# An antibody Fv against a bacterial transcriptional repressor

The surface covered by this antibody Fv lay on a bacterial transcriptional repressor. It comprised a helical face of aromatic, aliphatic and charged side chains, the loops beside it, and a lysine on a nearby strand.

Target sequence: MNTDKLYKNALKGCRNTKHRQEIIETLKLFEVPATAEDIYAMFKYLKSSISMSTIYRNLEMLTDKGIVIKTIMMDDNKARYELNREVDKHYIICVKCNKIFPIDHCPIDKIDKNLLNSTGFEITGHKFEIYGYCPDCKKQKPE

Starting Fv: VH: EVQLVESGGGLVQPGGSLRLSCAASGFTFSIRLTHWVRQAPGKGLEWVASINTKTGITSYADSVKGRFTISADTSKNTAYLQMNSLRAEDTAVYYCARDKKITAEYWGQGTLVTVSS VL: DIQMTQSPSSLSASVGDRVTITCRASQSISFFLAWYQQKPGKAPKLLIYSYSKLASGVPSRFSGSRSGTDFTLTISSLQPEDFATYYCQQHYSETFTFGQGTKVEIK

Predicted starting complex, target first:
């Protein structure tokens, strides 16, 4: 998907388009959703002078255009960002070590469709996160 | 196939200077940081300096700041470490490393720098 | 600067043993931690990036985990070729630092 330059050049100008493209490339490298602080730390590592305010502004714009998905994780109530790959993705989170595991199949598919249909609601989305102890941390958990 | 080859190591007296080179070949583009990492005999790894070869922006460990300069020549796909005011504690094998995805994954074989009278 | 405190400095183990090496960061480094293996006379080899992701070609007996600022490298069943020194390395923000190293010796 090569969308950021075409869509955003018309709106802002050259410099914002470059930072926007760099944010997209950075998100490609993060194999899990990342906080704005994670993105900023990566830019500092890469020797960039980008500001946190520029990162937030671009993340907001990319989210508004559907290029980025913003999720507020229940474990710490921080917003996390990932590229919209048009695949319904969910994660399981270890409450001890904060390791994030992707779940490739959406759990909503296992919900009884007759129950959902009987509500009469037009379903427009869901929010579904799973928390627990990863195999390594499970060994240390009190019974 | 990605290759990094360091050169320019050798014996030098304290207070002297030396320039190391790191020639790169076979690279595909991702994150463009180049690093120098050194290892004194029998000791651990110590980061020395990094450069973003696209922007020219650099960073240095406190132990070498003001004495060492990292640079790059993109036309030659080569990074350099200029080492001035050398001290005995700078004696080490100097590795060149580059990022593949998110951190340093490509490493050269190292070049030995010995600082002694 | 972010300090990485690695322990133990050395250990001895038998083939087949489970080996655990720890690394503590002096502040939060999020997921920006890597583990390297180095054999005598050789350059370091990346084992794990983003504290838990295996680099290409690394056997599945290697794993990494995190609890806050504490990071762990585990070798589930030690093999003779795993005799080496292991380093953690952080790359959070502007500089990066290595732990002191852990030498793993096979009994």
């Amino acid at each position: 998907m090569n969308t950021d330059k075409l869509y955003k050049n018309a709106l802002k100008g050259c410099r914002n388009t470059k930072h926007r493209q760099e944010i997209i490339e950075t998100l490609k490298l993060f194999e899990v959703p990342a906080t704005a602080e994670d993105i900023y730390a990566m830019f500092k590592y890469l020797k960039s002078s980008i500001s946190m305010s520029t990162i937030y502004r671009n993340l907001e714009m990319l989210t508004d255009k559907g290029i980025v998905i913003k999720t507020i994780m229940m474990d710490d109530n921080k917003a996390r960002y990932e590229l919209n790959r048009e695949v319904d993705k969910h994660y399981i989170i270890c409450v001890k070590c904060n390791k994030i595991f992707p779940i490739d199949h959406c759990p909503i598919d296992k919900i009884d469709k007759n129950l959902l249909n009987s509500t009469g609601f037009e379903i427009t989305g869901h929010k579904f996160e799973i928390y627990g102890y990863c195999p390594d941390c499970k060994k240390q958990k009190p019974e | 196939e990605v290759q990094l080859v360091e050169s320019g190591g050798g014996l030098v007296q304290p207070g002297g200077s030396l320039r190391l080179s790191c020639a790169a070949s076979g690279f595909t583009f991702s994150i463009r940081l180049t690093h120098w990492v050194r290892q004194a005999p029998g000791k651990g790894l110590e980061w020395v300096a990094s450069i973003n070869t696209k922007t020219g922006i650099t960073s240095y460990a406190d132990s070498v700041k003001g004495r060492f300069t990292i640079s790059a020549d993109t036309s030659k796909n080569t990074a350099y470490l200029q080492m001035n005011s050398l001290r005995a504690e700078d004696t080490a094998v100097y590795y060149c490393a580059r990022d593949k995805k998110i951190t340093a994954e490509y490493w050269g074989q190292g070049t030995l720098v010995t600082v002694s009278s | 600067d972010i300090q990485m405190t690695q322990s133990p400095s050395s250990l001895s183990a038998s083939v087949g043993d489970r080996v655990t090496i720890t690394c503590r960061a002096s502040q939060s480094i999020s997921f920006f931690l890597a583990w390297y293996q180095q054999k005598p006379g050789k350059a370091p080899k990346l084992l794990i990036y983003s504290y838990s992701k295996l680099a290409s070609g690394v056997p599945s007996r290697f794993s990494g985990s995190r609890s806050g600022t504490d990071f762990t490298l585990t070798i589930s069943s030690l093999q003779p070729e795993d005799f080496a020194t292991y380093y953690c390395q952080q790359h959070y923000s502007e500089t990066f630092t290595f732990g002191q190293g852990t030498k793993v010796e096979i009994k």

All structures and binding effects described here came from computation, and none was measured. Each mutant was compared with the template, the best design up to that point. Binder residues are marked VH or VL and numbered sequentially along each chain, not by an antibody scheme; unmarked residues belong to the target.

## The helical face and its borders

Mutant 1 combined VH serine 30 to asparagine, VH leucine 33 to serine, VL tyrosine 49 to phenylalanine and VL glutamate 94 to valine. These probably left the Fv binding far less tightly, and no reliable complex was predicted. In the template, VH Leu33 lay against Tyr45, Leu46 and Lys47, VL Tyr49 hydrogen-bonded to Glu31, and VL Glu94 paired with Lys44. The replacements lacked the necessary bulk, hydroxyl and charge, respectively.

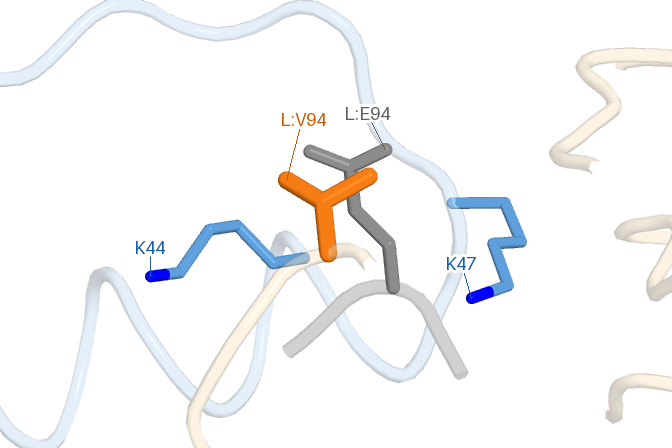
VL glutamate 94 to valine near Lys44 and Lys47, with the old side chain gray, the new one orange and target residues blue. In every panel, a dashed line is a polar contact in that particular model; the description keeps to bonds found in a majority of the models.

After VH threonine 55 to serine, VH serine 59 to alanine, VL serine 30 to glycine and VL phenylalanine 31 to tryptophan, predicted affinity was much lower. Removing the two serine hydroxyls cost hydrogen bonds to Lys47 and Asp38, while the tryptophan kept Phe30 but lost Asp38. Small polar contacts may therefore have mattered on both sides.

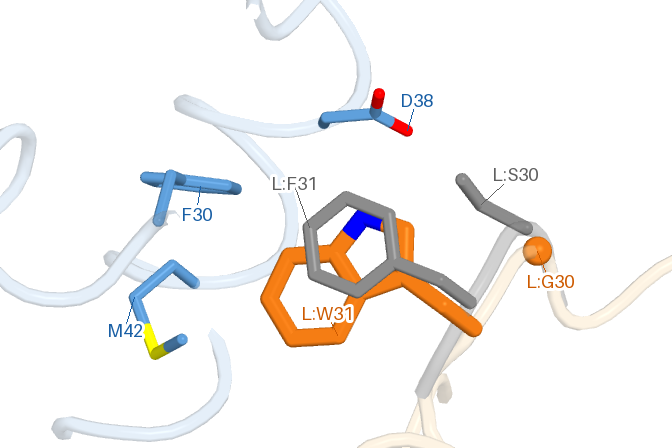
VL phenylalanine 31 to tryptophan and serine 30 to glycine near Phe30, Asp38 and Met42.

Together, VH isoleucine 31 to tyrosine, VH asparagine 52 to aspartate, VL tyrosine 51 to threonine and VL lysine 53 to arginine seemed to hurt predicted binding severely. No dependable pose emerged. VH Asn52 had hydrogen-bonded to the Leu46 backbone, possibly as a donor, a role aspartate cannot fill. Threonine also offered less surface than the VL Tyr51 ring that had rested on Lys99.

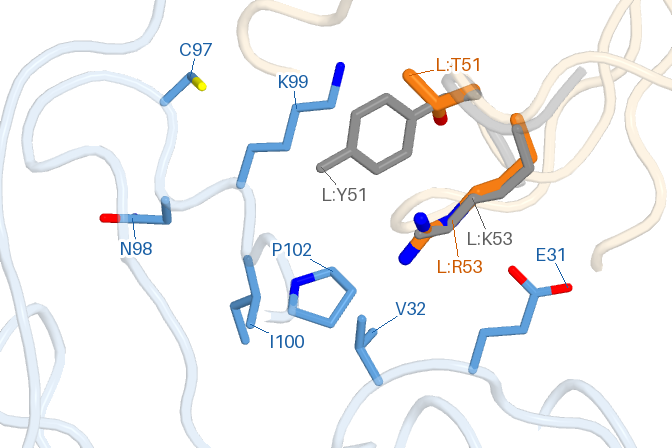
VL lysine 53 to arginine and tyrosine 51 to threonine near Glu31, Val32 and Lys99.

With VH isoleucine 31 to arginine, leucine 33 to isoleucine, isoleucine 57 to tyrosine and threonine 103 to serine, the modelled Fv may well have bound far less avidly. VH Tyr57 reached Ser48 and Ser49, and VH Ser103 made a backbone hydrogen bond to Tyr45. However, VH Ile33 retained only Leu46, and VL Ser93 lost its backbone bonds to Ala41 and Tyr45. These losses apparently outweighed the gains.

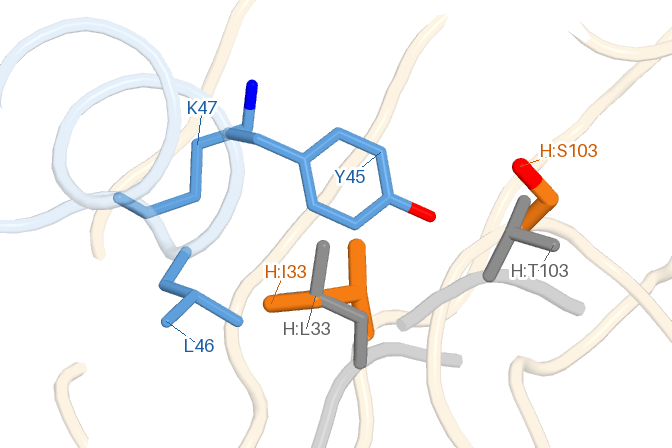
VH leucine 33 to isoleucine and threonine 103 to serine near Tyr45, Leu46 and Lys47.

## The VL loops over Asp38, Ala41 and Met42

Mutant 5, carrying VH serine 30 to valine, VL serine 30 to threonine, VL phenylalanine 31 to isoleucine and VL tyrosine 92 to arginine, was greatly impaired in predicted binding. Its placement was uncertain. The two rings it lacked had covered Phe30, Asp38 and Ala41, a patch perhaps better suited to flat side chains.

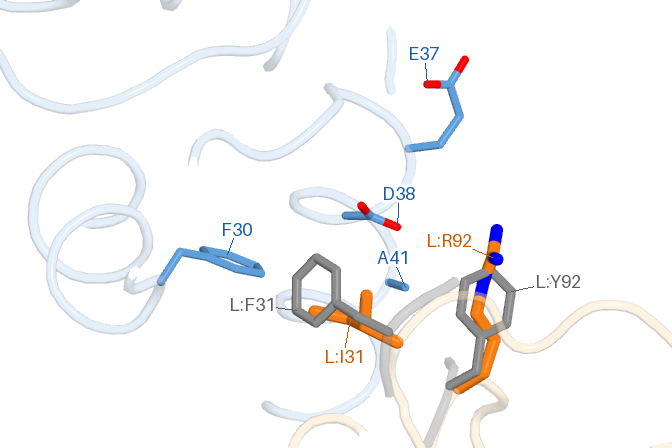
VL phenylalanine 31 to isoleucine and tyrosine 92 to arginine near Phe30, Asp38 and Ala41.

VH threonine 55 to isoleucine, with VL phenylalanine 32 to tryptophan, serine 52 to asparagine and serine 93 to leucine, probably left a much weaker binder in the model. The tryptophan reached Tyr45 but gave up Phe30 and Asp38. VL Leu93 touched Ala41 and Lys44 yet lost the backbone bond to Ala41, suggesting that added bulk disturbed the fit.

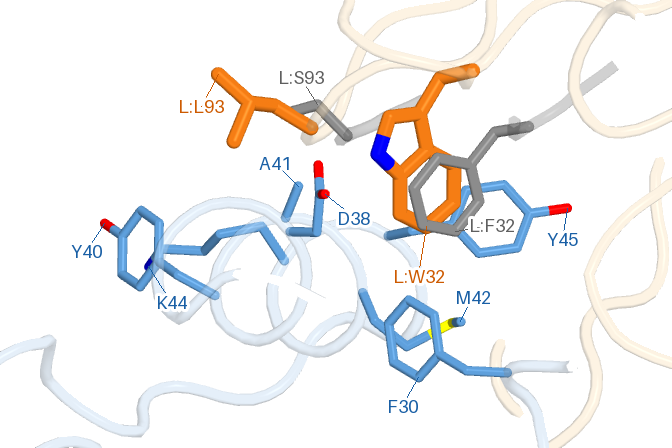
VL phenylalanine 32 to tryptophan and serine 93 to leucine near Ala41, Met42 and Tyr45.

After VH serine 59 to tyrosine and VL phenylalanine 32 to arginine, histidine 91 to methionine and phenylalanine 96 to tryptophan, computed affinity fell steeply. The complex could not be modelled with confidence. A charge had replaced the ring covering Phe30, Ala41 and Met42, and two neighbours of Tyr45 had changed shape; either could have been disruptive.

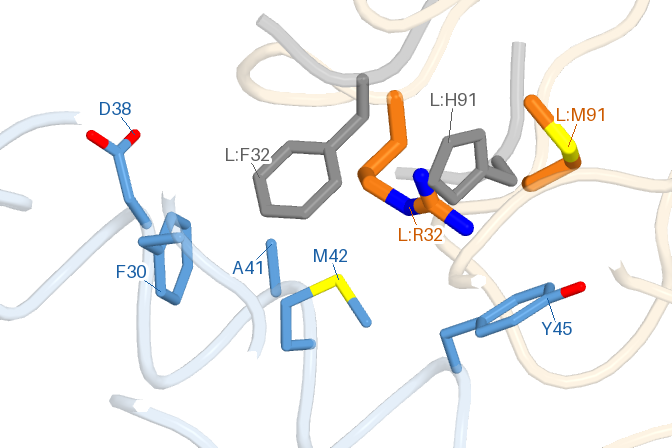
VL phenylalanine 32 to arginine and histidine 91 to methionine near Phe30, Met42 and Tyr45.

## The pocket around Tyr45

As a set, VH aspartate 99 to asparagine and VL histidine 91 to tyrosine, serine 93 to glycine and phenylalanine 96 to leucine seemed to help predicted binding. All four positions still engaged Tyr45: VH Asn99 by a hydrogen bond, VL Gly93 through its backbone, and the others by packing. A neutral amide may have been easier to bury than a carboxylate. Elsewhere, VH Thr55 gained a bond to the Lys47 backbone and VH Ile57 reached Ser48 and Ser49. No single substitution could be credited, and all four entered the template.

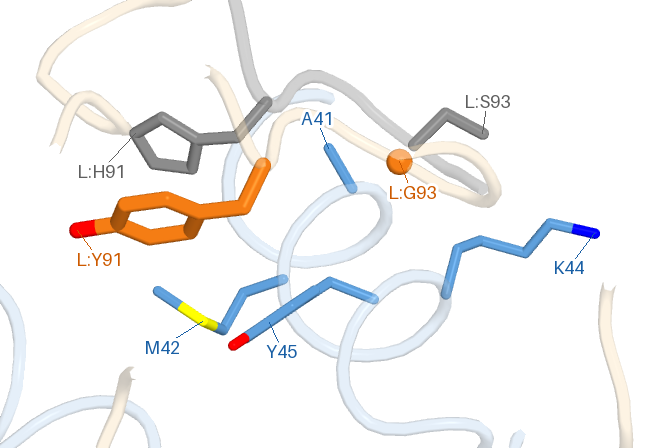
VL serine 93 to glycine and histidine 91 to tyrosine near Ala41, Lys44 and Tyr45.

With VH threonine 58 to isoleucine, VH serine 59 to asparagine, VL phenylalanine 32 to histidine and VL tyrosine 92 to phenylalanine, the modelled Fv may well have bound less avidly. VH Asn59 preserved the bond to Lys47. The likelier costs lay in VL, where His32 lost Phe30 and Phe92 lacked the hydroxyl that had bonded to Asp38 in this template.

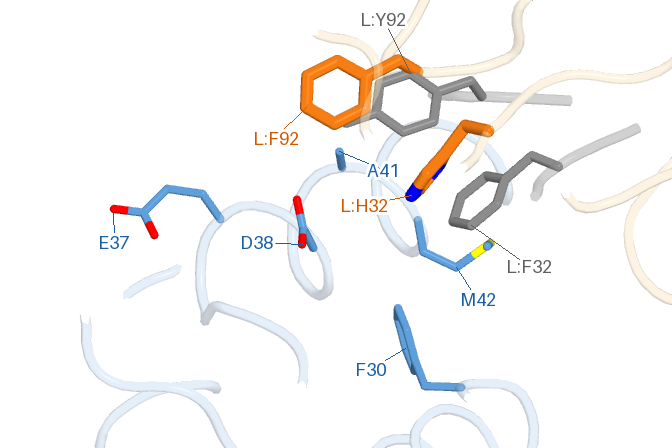
VL phenylalanine 32 to histidine and tyrosine 92 to phenylalanine near Phe30, Asp38 and Ala41.

Mutant 10, with VH threonine 58, isoleucine 102 and threonine 103 each to valine, and VL lysine 53 to asparagine, showed improved predicted binding. VH Val102 kept a backbone bond to Tyr45 but no longer leaned on Leu29, and the other two valines only grazed the target. VL Phe31 regained Asp38, whereas the salt bridge from VL 53 to Glu31 and the bond from VL Tyr92 to Asp38 disappeared. The contacts did not explain the gain. This mutant became the template.

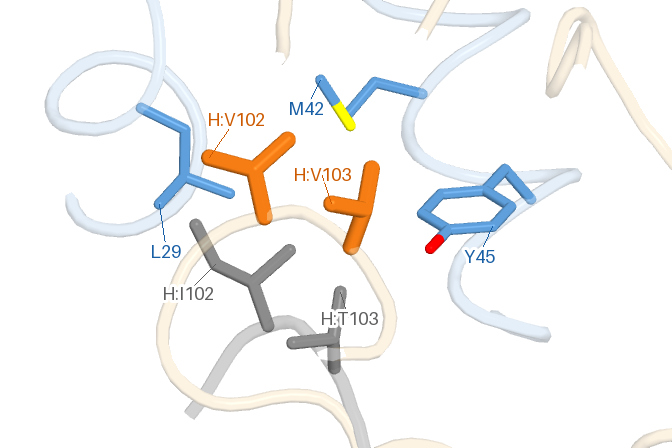
VH isoleucine 102 to valine and threonine 103 to valine near Leu29, Met42 and Tyr45.

VH valine 102 to isoleucine, VH valine 103 to aspartate, VL glycine 93 to serine and VL leucine 96 to serine probably loosened binding in the model. VH Ile102 added contacts with Leu29 and Met42, but neither VH Asp103 nor VL Ser96 stayed against Tyr45. The ring presumably preferred nonpolar neighbours.

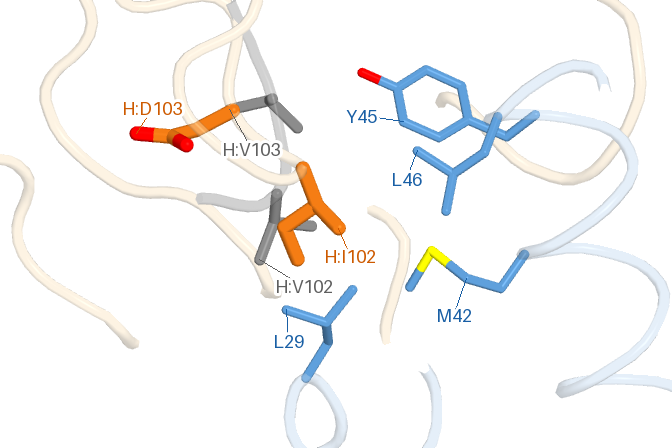
VH valine 102 to isoleucine and valine 103 to aspartate near Leu29, Met42 and Tyr45.

## The Lys47 loop and the pocket walls

After VH asparagine 52 to tyrosine, VH isoleucine 57 to asparagine, VL phenylalanine 32 to valine and VL leucine 96 to tyrosine, expected affinity was far lower. No trustworthy pose was found. The VH substitutions removed the amide bonded to Leu46 and the nonpolar group lying along Lys47, Ser48 and Ser49, plausibly releasing that loop.

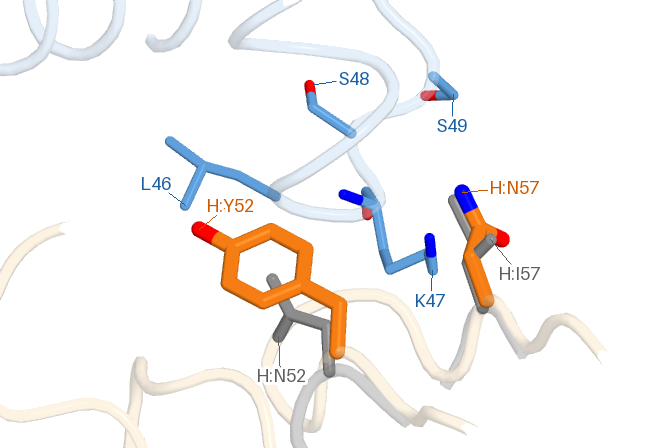
VH isoleucine 57 to asparagine and asparagine 52 to tyrosine, overlaid on the template's pose near Leu46 through Ser49.

The combination of VH valine 103 to leucine with VL phenylalanine 32 to leucine, tyrosine 91 to leucine and glycine 93 to serine seemed to harm predicted binding greatly. VL Leu91 still met Tyr45, but VL Leu32 lost Asp38, and the backbone bonds from VL 93 to Tyr45 and VL Glu94 to Lys47 vanished. Aliphatic side chains may not have supported the loops as the rings had.

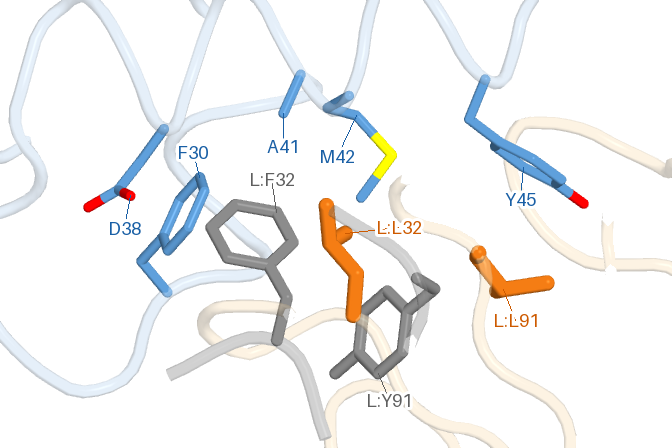
VL phenylalanine 32 to leucine and tyrosine 91 to leucine near Asp38, Met42 and Tyr45.

With VH leucine 33 to aspartate, VH lysine 101 to proline, VL tyrosine 51 to leucine and VL glycine 93 to lysine, the modelled Fv may well have bound much less avidly. Its pose was unresolved. Charges at two positions that had closely approached Tyr45 were likely costly, and proline could have distorted CDR-H3.

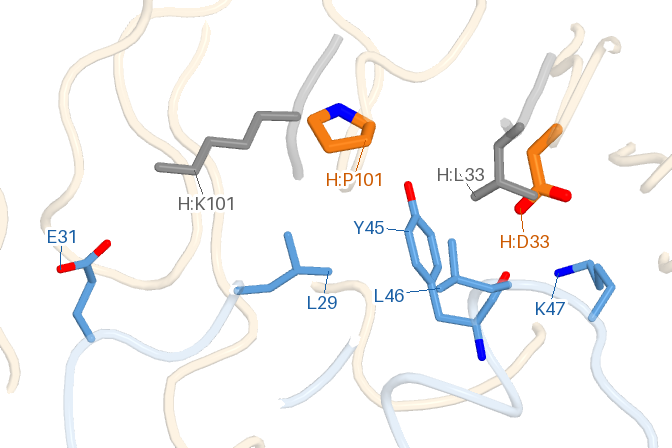
VH leucine 33 to aspartate and lysine 101 to proline near Glu31, Tyr45 and Leu46.

Mutant 15, bearing VL phenylalanine 32 to arginine, serine 52 to asparagine, asparagine 53 to aspartate and tyrosine 91 to lysine, was heavily impaired in predicted binding. It had no convincing pose. VL 52 and 53 had hardly met the target, so suspicion fell on the positive charges replacing rings against Met42 and Tyr45.

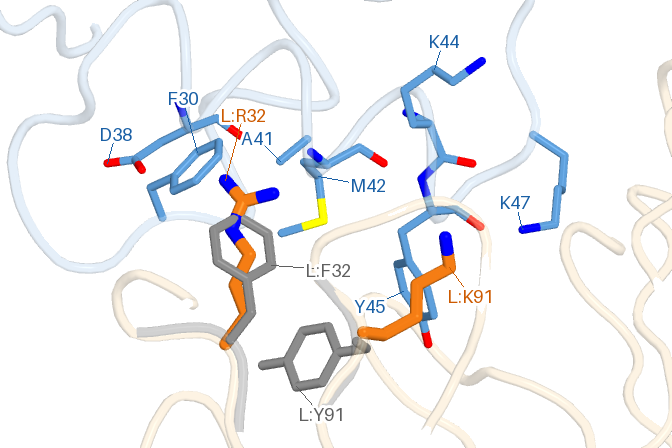
VL phenylalanine 32 to arginine and tyrosine 91 to lysine, overlaid on the template's pose near Ala41, Met42 and Tyr45.

## CDR-H3 and CDR-L3

VH asparagine 99 to glycine, VH valine 102 to isoleucine, VL glycine 93 to serine and VL leucine 96 to serine probably left the modelled Fv binding far less tightly. Tyr45 lost its hydrogen bond from VH 99 and its packing from VL 96, despite new contact with VH Ile102. Mutant 11 shared three of these substitutions and suffered less, which suggested that VH Asn99 mattered, although the two also differed at VH 103.

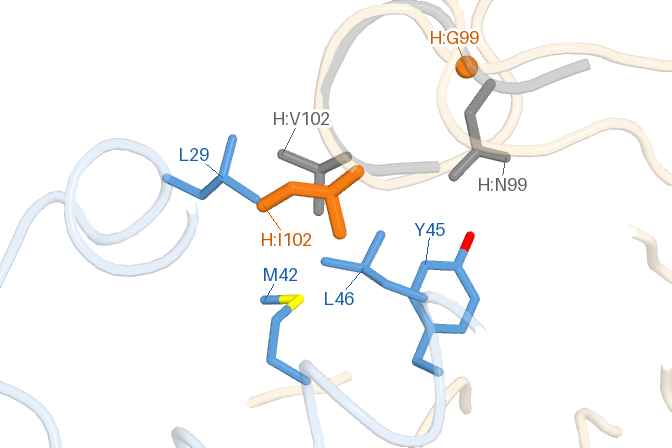
VH valine 102 to isoleucine and asparagine 99 to glycine near Leu29, Met42 and Tyr45.

After VH valine 102 to isoleucine and VL phenylalanine 32 to leucine, tyrosine 91 to isoleucine and glycine 93 to serine, predicted affinity was much lower. VH Ile102 again reached Leu29 and Met42, but VL Leu32 held only Ala41 and VL 93 lost its bond to Tyr45. As in mutant 13, exchanging both rings apparently unsettled the VL side.

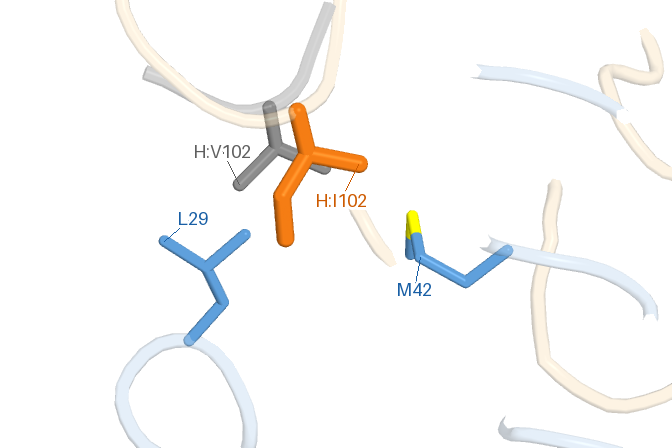
VH valine 102 to isoleucine near Leu29 and Met42.

## The interface as a whole

The best design was mutant 10, which also carried the substitutions of mutant 8. It had a confidently modelled interface and was predicted to bind far better than the starting Fv.

Final Fv: VH: EVQLVESGGGLVQPGGSLRLSCAASGFTFSIRLTHWVRQAPGKGLEWVASINTKTGIVSYADSVKGRFTISADTSKNTAYLQMNSLRAEDTAVYYCARNKKVVAEYWGQGTLVTVSS VL: DIQMTQSPSSLSASVGDRVTITCRASQSISFFLAWYQQKPGKAPKLLIYSYSNLASGVPSRFSGSRSGTDFTLTISSLQPEDFATYYCQQYYGETLTFGQGTKVEIK

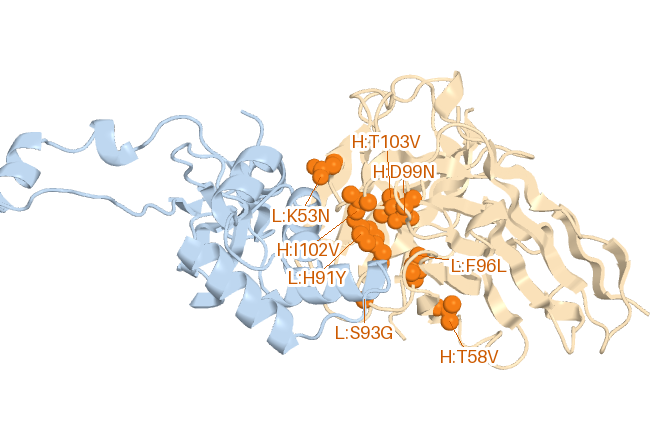
The final complex, with the target pale blue, the binder pale orange and side chains that differ from the start as orange spheres.

Because substitutions always came in groups, preferences at individual positions remained inferences. The predictions favored enclosing Tyr45 with nonpolar VH Leu33 and VL Leu96, aromatic VL Tyr91 and the neutral amide of VH Asn99, with backbone bonds from VH Val102 and a small VL Gly93. They favored rings at VL 31, 32 and 92 over Phe30, Asp38, Ala41 and Met42, a hydroxyl at VL 30 for Asp38, and tyrosine at VL 51 against Lys99. Around Leu46 and Lys47, they favored hydrogen-bonding side chains at VH 52, 55 and 59, nonpolar VH Ile57, and the backbone bond from VL Glu94. They disfavored new charges beside Tyr45, any tested replacement of VL Phe32 or VH Leu33, and extra packing gained at the expense of backbone hydrogen bonds.